# A nanobody against an EthD domain-containing protein

A leucine on a helix of the target, lying against a framework tryptophan of the nanobody, was the landmark of this binding site. The target was an EthD domain-containing protein from Burkholderiales, and the binder a single antibody domain of 113 residues. All structures and verdicts on binding came from prediction, and none from measurement.

Target sequence: MFKIIYCIRKKAGLTREQFLSHWLGVHGPIVVENQAVLRIARYVQTAPLEHDFSARVERRGVLDPAYDGVAELYWADETDFRHAFADGEALRIQKILADDERNFVDHAGSARWISREIVAVPCAPTR

Starting nanobody: EVQLVESGGGVVQPGGSLRLSCVASRINVGDHVMAWYRQTPGNQRDWLATILSKKTIVYADSVKGRFTVSRDNAKNTVYLQMNSLRPEDTALYYCRDQTRNYWGQGTLVTVSS

Co-folded model of the target and the binder:
């Protein structure tokens, strides 16, 4: 599978709740509604938790502020990936998504890249 | 496979309250990201709320302050408490496991005088 990882920092002035409400309730649905045109095989929104172990997990000397969310977008193959970045309607939808990000994303503080997964330990069966 | 069964729907007058239940099987609701949605005829399902953890519940603006999500891990159940109901809250209400992307069959809520 072809993958984009998008590490997202929330726009200054937003609370965590405002960011999550927009991301889950407004932005995410645009991706889902246009999944077929974008040929997305999988879309995952990963939110940080407030957890009593958070300080322990974060302690490994990381000095940069944590991201506020991670989006992962998957394509079955490179052909479907290239379609999402070449097709006229797919590009129009990507512009809509980019414009909506101005409402809740700090683009300068965020990062995204093309990647592939290397499965070192396969997923355990669901319980 | 995951099964989610919603219940507690019915007919209620405007201003009334209703509590929906979603009983899960083959997952532990405490380990999954659970959500509530609703759908009116001819429209896409609208997101209402997500419970990420005991400390983090996020609501759509349209229901914030009126609806409350909770869960009971011992009963493997997620709840939607709906207060101050309005006619526009009339819809089919769905429970969703957002971790595994499973949907329940829905329970109908009708708000009318």
């Amino acid at each position: 599978m072809f993958k984009i990882i998008y590490c997202i920092r929330k726009k200054a002035g937003l609370t965590r709740e405002q960011f999550l409400s927009h991301w889950l309730g407004v932005h995410g649905p645009i991706v889902v509604e246009n999944q077929a045109v974008l040929r997305i095989a999988r879309y995952v929104q990963t939110a940080p938790l407030e957890h009593d172990f958070s300080a322990r997990v974060e302690r490994r000397g990381v000095l940069d502020p944590a991201y506020d969310g991670v989006a992962e977008l998957y394509w079955a193959d490179e052909t479907d990936f290239r379609h999402a970045f070449a097709d006229g309607e797919a590009l129009r939808i990507q512009k809509i998504l980019a414009d909506d990000e101005r409402n809740f994303v700090d683009h300068a503080g965020s990062a995204r890249w093309i990647s592939r997964e290397i499965v070192a330990v396969p997923c355990a069966p669901t319980r | 496979e995951v099964q989610l069964v919603e219940s507690g729907g019915g007919v209620v007058q405007p201003g009334g309250s209703l509590r929906l239940s979603c009983v899960a099987s083959r997952i532990n609701v405490g380990d999954h990201v659970m959500a509530w949605y609703r759908q009116t005829p001819g429209n896409q399902r609208d997101w209402l709320a997500t419970i990420l953890s005991k400390k983090t519940i996020v609501y759509a603006d349209s229901v914030k302050g009126r609806f409350t999500v909770s869960r009971d891990n011992a009963k493997n159940t997620v709840y939607l408490q709906m207060n101050s109901l309005r006619p526009e809250d009339t819809a089919l209400y769905y429970c969703r496991d957002q971790t595994r992307n499973y949907w329940g069959q829905g329970t109908l809520v009708t708000v009318s005088s």

Residues were numbered sequentially along each chain, without an antibody scheme. Initially, the binder's Trp47 lay against target Ser21, Leu24 and Gly25, its Gln44 packed against Glu33, and its Lys64 formed a salt bridge with Glu17. CDR2 supplied the other main contacts. Each design was compared with its parent, the best design up to that point. Throughout, mutations refer to the binder.

## CDR2 between helix and loop

In T56S/R100Y, the threonine being replaced had hydrogen-bonded to target Arg16, while the CDR3 arginine had only grazed Thr126. Applied to the starting nanobody, the pair yielded a looser predicted binder. Ser56 scarcely reached Arg16, and Tyr100 found no stable partner. Threonine's methyl group may have helped to orient its hydroxyl.

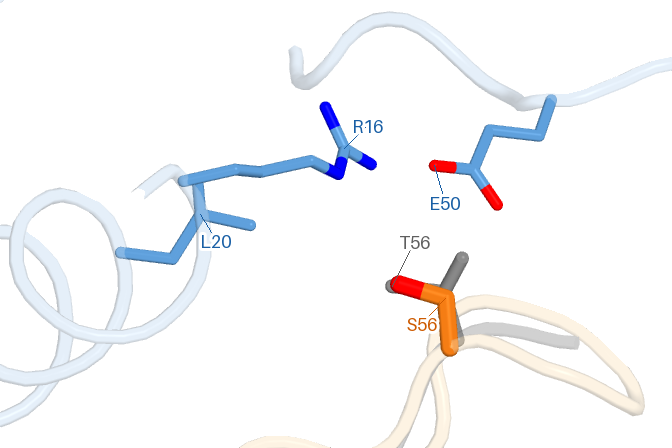
T56S is shown with target Arg16, Leu20 and Glu50, the old side chain in gray, the new in orange and the target in blue. In every panel, a dashed line is a polar contact in that particular model; some don't hold up in repeat predictions, and the text doesn't count them.

L52D/Y59F altered Leu52, which rested on target Ala47, and Tyr59, whose backbone hydrogen-bonded to Ser21. The predicted effect on binding was strongly unfavorable. The variant could not be placed on the target with confidence, leaving no contacts to interpret, although a carboxylate would plausibly be costly to bury against alanine.

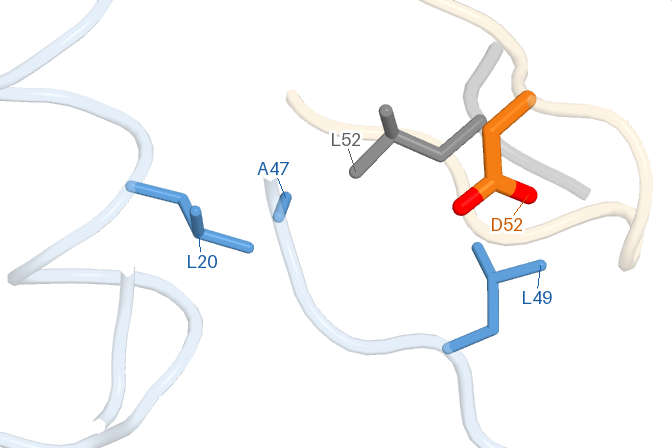
L52D, overlaid on the parent's pose, is shown with target Leu20, Ala47 and Leu49.

T56Q/R100L again replaced the threonine bonded to target Arg16 and the arginine near Thr126. Modeling suggested that the binder gained affinity, and this design became the parent. Gln56 hydrogen-bonded to the target backbone at Pro48 and Glu50 and packed along Leu49 and Glu50, whereas Leu100 made no lasting contact. Glutamine's reach and its amide, which both donates and accepts hydrogen bonds, probably suited this exposed stretch of loop.

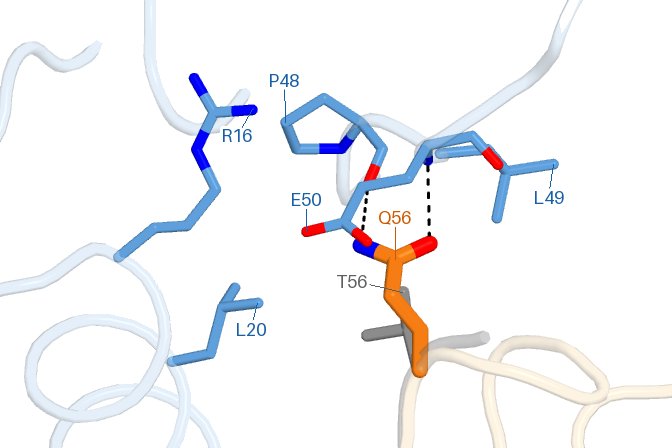
T56Q is shown with target Arg16, Leu20, Pro48, Leu49 and Glu50.

L52Q/I57L exchanged the leucine on target Ala47 and an isoleucine that brushed Glu17. The mutations yielded a much looser binder in the prediction. Gln52 lay against Leu49 instead of Ala47, while Leu57 remained marginal. A polar amide seemed a poor match for these nonpolar residues, though the change at 57 may also have disturbed CDR2.

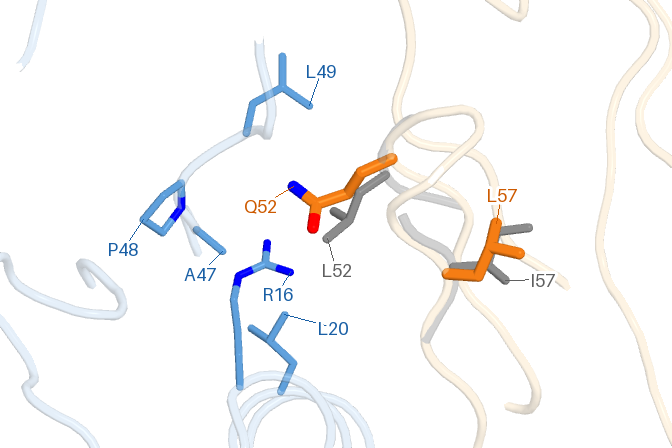
L52Q/I57L is shown with target Arg16, Leu20, Ala47, Pro48 and Leu49.

L52F/Y59N changed the residue covering target Ala47 together with the tyrosine whose backbone held Ser21. Its computed effect was highly unfavorable for binding. No reliable complex emerged, so the cost of a ring at 52 could not be separated from that of losing one at 59.

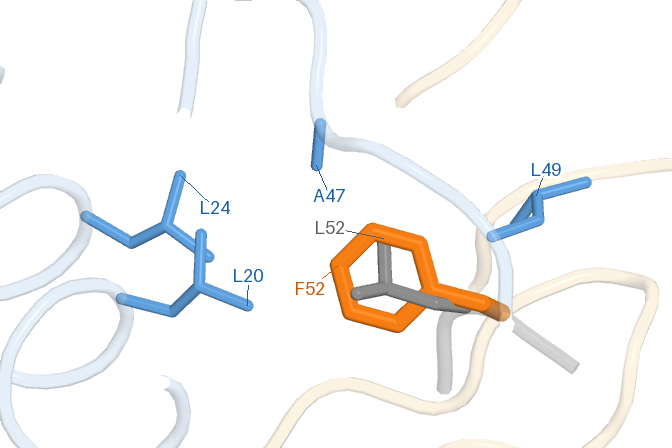
L52F, overlaid on the parent's pose, is shown with target Leu20, Leu24, Ala47 and Leu49.

## The helix face and the rim of the site

Of the residues changed in D31Y/K55R/V58I/L100I, Val58 packed against target Leu20 and Ser21, Lys55 skimmed Glu50, and Asp31 and Leu100 had no stable contact. The models indicated a gain in affinity, and all four mutations were carried forward. Ile58 kept valine's partners and extended to Glu17, while the other positions engaged the target no more than before. The extra carbon probably covered the helix more fully, but its contribution was not isolated.

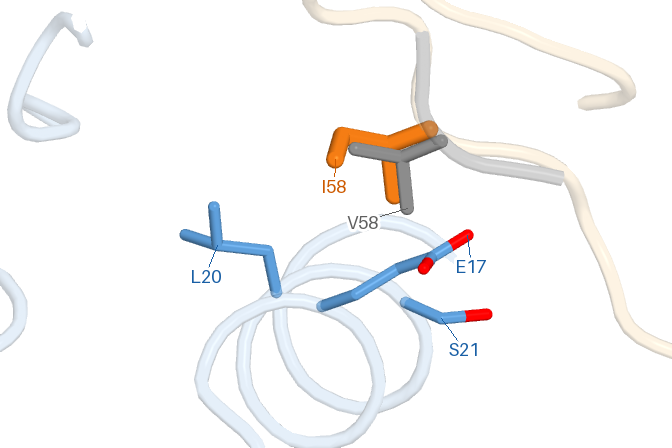
V58I is shown with target Glu17, Leu20 and Ser21.

Y31R/Y59V replaced a CDR1 tyrosine that stood clear of the target and the CDR2 tyrosine bonded to target Ser21. This design was predicted to bind more loosely. Val59 preserved the hydrogen bond, as a main-chain interaction allows, and Arg31 made no steady contact. The contacts therefore did not explain the loss.

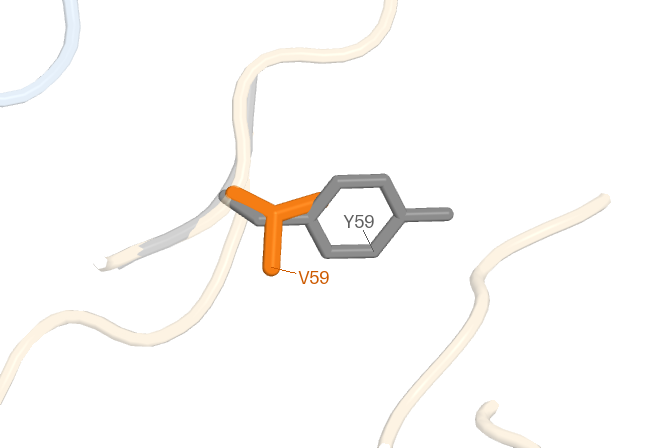
Y59V is shown with no target residue close enough to be drawn.

N28I/N101S removed asparagines from CDR1 and CDR3, neither in steady contact with the target. The predicted effect was favorable for binding, and the design became the parent. Neither Ile28 nor Ser101 gained a stable partner, so any benefit was presumably indirect. In this model, the binder's Arg55 formed a salt bridge with target Asp52, and CDR1 and Ile100 lightly touched the target's C-terminal tail.

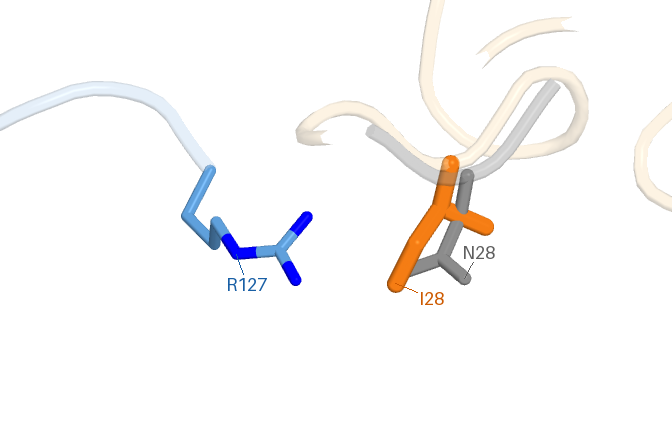
N28I is shown with target Arg127.

## The Ala47–Asp52 loop and the neighboring helix

L52W/I100A enlarged the leucine on target Ala47 and shortened the isoleucine that brushed Thr126. Modeling suggested that the binder lost affinity. Trp52 packed against Leu24 and Leu49 but left Ala47, and Ala100 had no steady contact. The indole may have been too large to sit where leucine had, despite being hydrophobic.

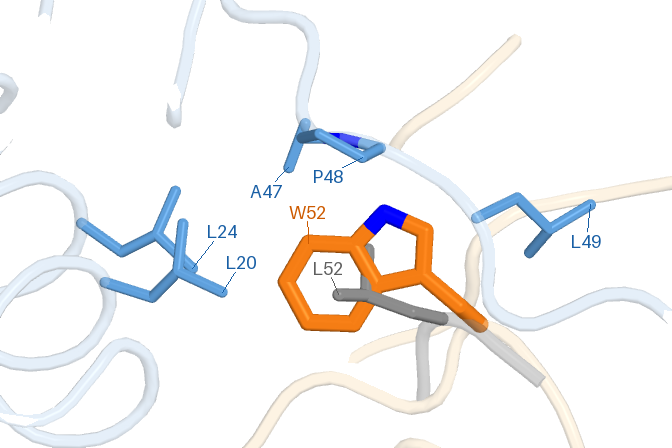
L52W is shown with target Leu20, Leu24, Ala47, Pro48 and Leu49.

In R26Q/Q56R, Arg26 had grazed target Arg127, and Gln56 had gripped the loop from Pro48 to Glu50. The pair yielded a looser predicted binder. Gln26 made no stable contact. Arg56 kept the bond to Pro48 and formed a salt bridge with Glu50, but gave up the Glu50 backbone bond and the packing on Leu49. It also pressed against target Arg16, where repulsion probably offset the new ion pair.

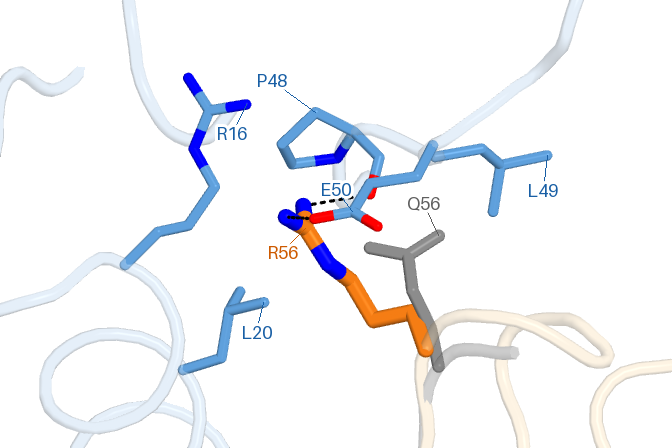
Q56R is shown with target Arg16, Leu20, Pro48, Leu49 and Glu50.

Y31W/I58Q changed a tyrosine at the fringe of target Arg127 and the isoleucine spanning Glu17, Leu20 and Ser21. The effect on modeled binding was markedly unfavorable. Gln58 retained Glu17 and Leu20 but lost Ser21, and Trp31 had no steady partner. A flexible polar chain likely fitted the helix less snugly than a compact branched one.

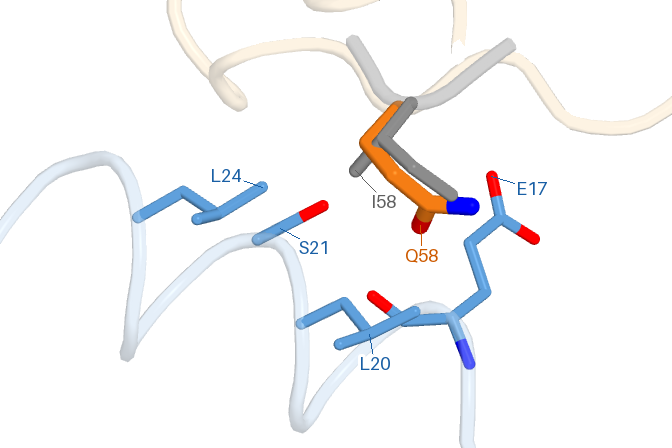
I58Q is shown with target Glu17, Leu20, Ser21 and Leu24.

Y31I/H32R/Q56T/I100R restored the starting residues at 56 and 100 and altered CDR1. In the parent, Gln56 held the target's loop, while Tyr31, His32 and Ile100 only skimmed its tail at Thr126 or Arg127. Modeling suggested a large loss of affinity. Thr56 hydrogen-bonded to Arg16 and Glu50, and Arg100 to Thr126, with Ile31 and Arg32 contributing little or no contact. These bonds apparently did not make up for glutamine's backbone bonding and packing, although the CDR1 mutations may have shared the cost.

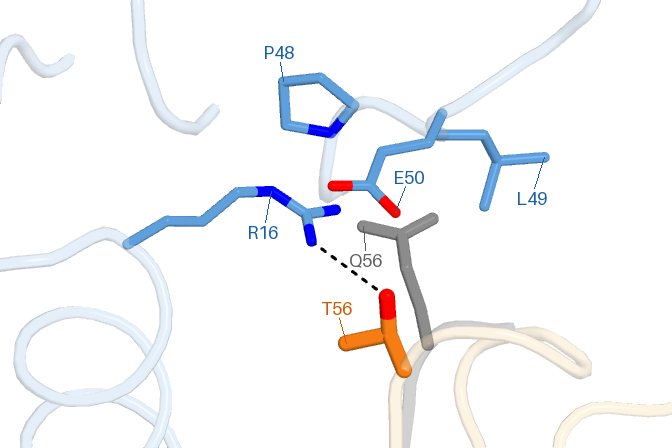
Q56T is shown with target Arg16, Pro48, Leu49 and Glu50.

R26K/Q56R kept a positive charge at the position near target Arg127 while replacing the glutamine on the Pro48–Glu50 backbone. It yielded a weaker binder in the models. Lys26 had no steady contact, and Arg56 again paired with Glu50 while crowding Arg16. The similar result with glutamine or lysine at 26 pointed to Arg56 as the likelier cause, though both designs also lacked Arg26.

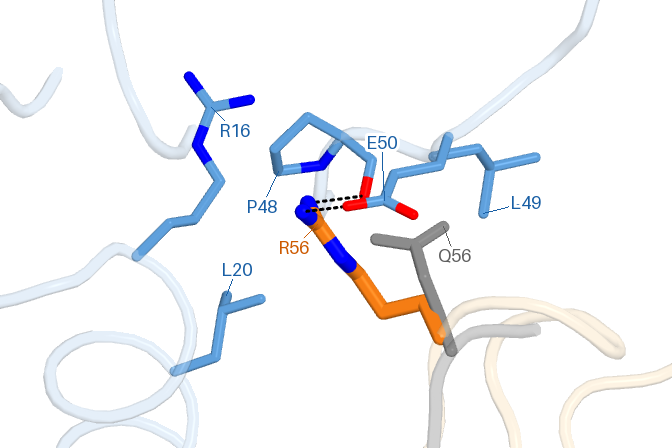
Q56R is shown beside target Arg16, Leu20, Pro48, Leu49 and Glu50.

R55Q/I100V replaced the arginine paired with target Asp52 and trimmed the isoleucine near Thr126. The predicted effect was about neutral for binding, and the parent was retained. Gln55 made no stable contact, while Val100 still brushed Thr126. The salt bridge thus appeared dispensable, perhaps because water competes well for charges at the edge of an interface.

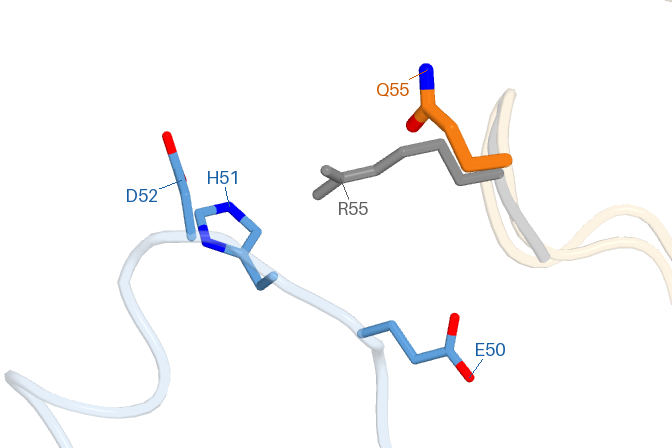
R55Q is shown with target Glu50, His51 and Asp52.

T50M/Q56N lengthened Thr50, which in this parent packed against target Leu24, and shortened the loop-binding Gln56. Modeling indicated that the binder lost much of its affinity. Met50 scarcely met Leu24. Asn56 kept its packing and the Glu50 backbone bond, but bonded to Arg16 instead of Pro48. The binder's Trp47 also lost Leu24, and its Leu52 lost Ala47, suggesting that methionine's bulk or asparagine's shorter reach had shifted the interface.

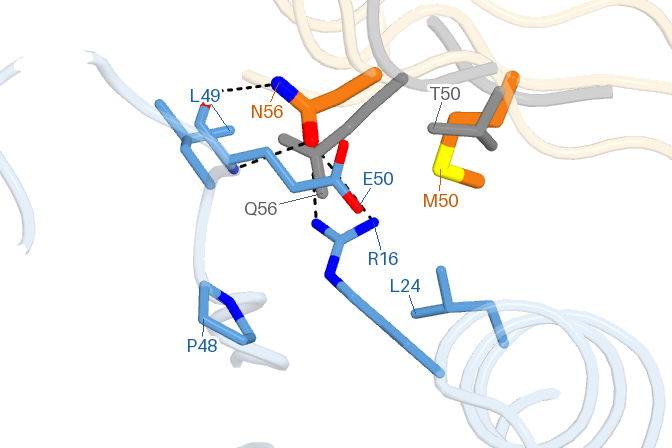
T50M/Q56N is shown with target Arg16, Leu24, Pro48, Leu49 and Glu50.

R26K/I27V/L52F/R55Q changed two CDR1 residues that grazed target Arg127, the leucine on Ala47 and the arginine paired with Asp52. Together they yielded a looser predicted binder. Phe52 kept Ala47 and added Leu24, Gln55 only skimmed Glu50, and CDR1 remained marginal. Since R55Q had been tolerated earlier, the phenyl ring or the CDR1 mutations were the likelier cause, though the contacts showed no clear defect.

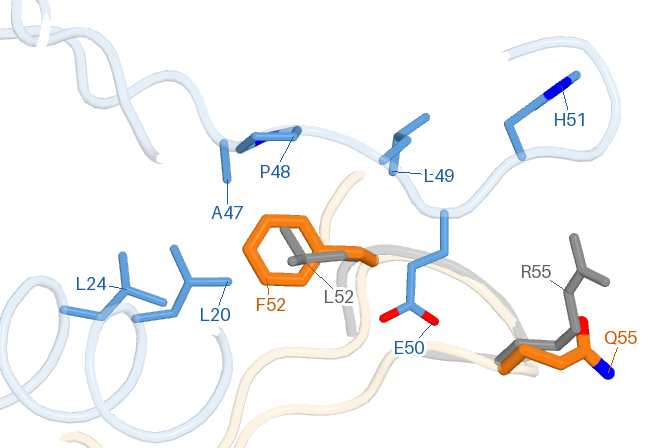
L52F/R55Q is shown with target Leu20, Leu24, Ala47, Pro48, Leu49, Glu50 and His51.

## Side chains facing Ser21, Leu24 and the tail

I27V/I58F replaced one isoleucine bordering target Arg127 and another lying across Glu17, Leu20 and Ser21. The computed effect was strongly unfavorable for binding. Val27 behaved like its predecessor, but Phe58 lost Ser21, and the binder's Leu52 acquired a contact with Leu49. The flat ring may have fitted the helix poorly and nudged CDR2 out of position.

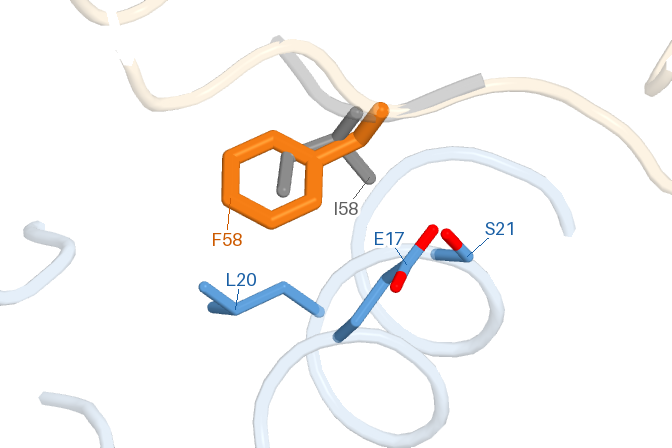
I58F is shown with target Glu17, Leu20 and Ser21.

T50S/I100F removed a methyl group from the threonine on target Leu24 and enlarged the isoleucine near Thr126. Modeling suggested that affinity fell. Ser50 barely reached Leu24, whereas Phe100 packed against Thr126. Added contact with a probably mobile tail seemed not to compensate for looser packing on the helix.

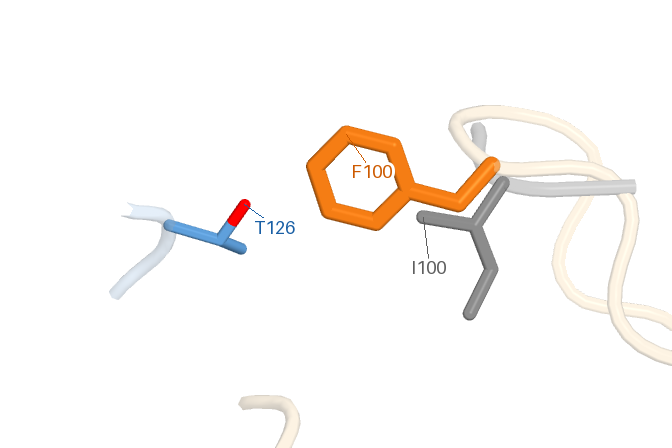
I100F is shown with target Thr126.

In I27D/L52M/R55I/I58L, the parent's Ile27 had grazed target Arg127, Leu52 had covered Ala47, Arg55 had paired with Asp52, and Ile58 had spanned Glu17, Leu20 and Ser21. The combination yielded a far looser predicted binder. Asp27 found no stable partner, Met52 touched Ala47 and Leu49, and Ile55 only brushed Glu50. Leu58 lost Ser21, as glutamine and phenylalanine had, suggesting that branching next to the backbone mattered, although the other mutations could have contributed.

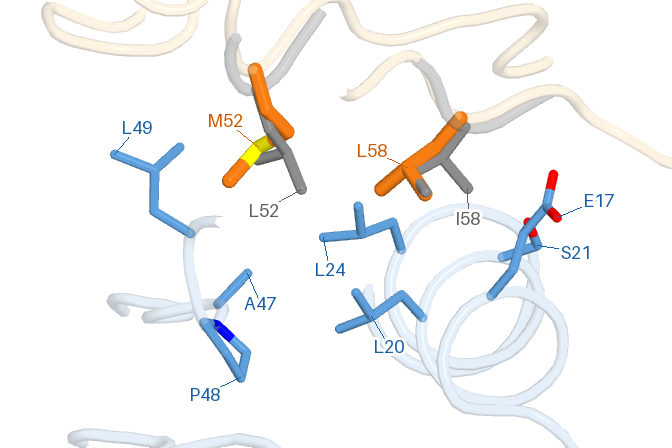
L52M/I58L is shown with target Glu17, Leu20, Ser21, Leu24, Ala47, Pro48 and Leu49.

## What the target asked of a binder

The best design was the one completed by N28I/N101S, carrying N28I/D31Y/K55R/T56Q/V58I/R100I/N101S relative to the start. Its predicted binding was far better than the starting nanobody's, and its interface was modeled with confidence.

Best design: EVQLVESGGGVVQPGGSLRLSCVASRIIVGYHVMAWYRQTPGNQRDWLATILSKRQIIYADSVKGRFTVSRDNAKNTVYLQMNSLRPEDTALYYCRDQTISYWGQGTLVTVSS

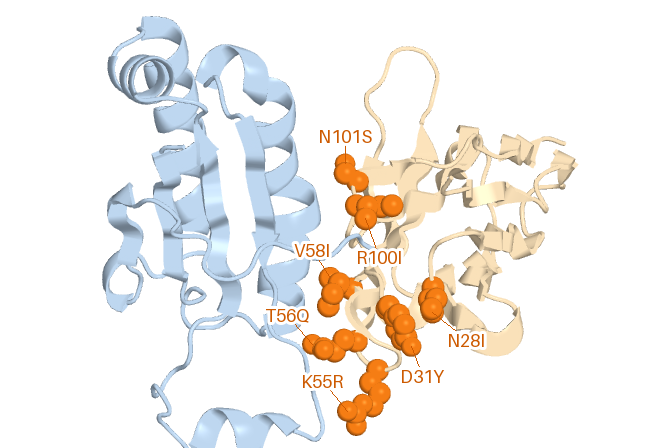
The whole complex is shown with the target in pale blue, the binder in pale orange and side chains that differ from the start as orange spheres.

The predictions favored a close fit by CDR2, with the caveat that no mutation was tested alone. On the target's helix, they preferred a β-branched hydrophobic residue at binder position 58, especially isoleucine, across Glu17, Leu20 and Ser21, and threonine at 50 against Leu24. On the loop, they preferred leucine at 52 over Ala47 and the long neutral amide of Gln56 along the backbone of Pro48 and Glu50. Tyrosine at 59 was best retained, although it bonded to Ser21 through its backbone. The framework contacts of Trp47 with the helix, Gln44 with Glu33 and Lys64 with Glu17 were present in both the starting and the best design, but these residues were never varied.

The models disfavored polar or aromatic residues at 52, a positive charge at 56 beside target Arg16, shorter side chains at 56, and replacements at 58 that abandoned Ser21. The salt bridge to target Asp52 appeared optional, and designs that added contacts with Thr126 while loosening the hold on the helix or loop were predicted to bind less well.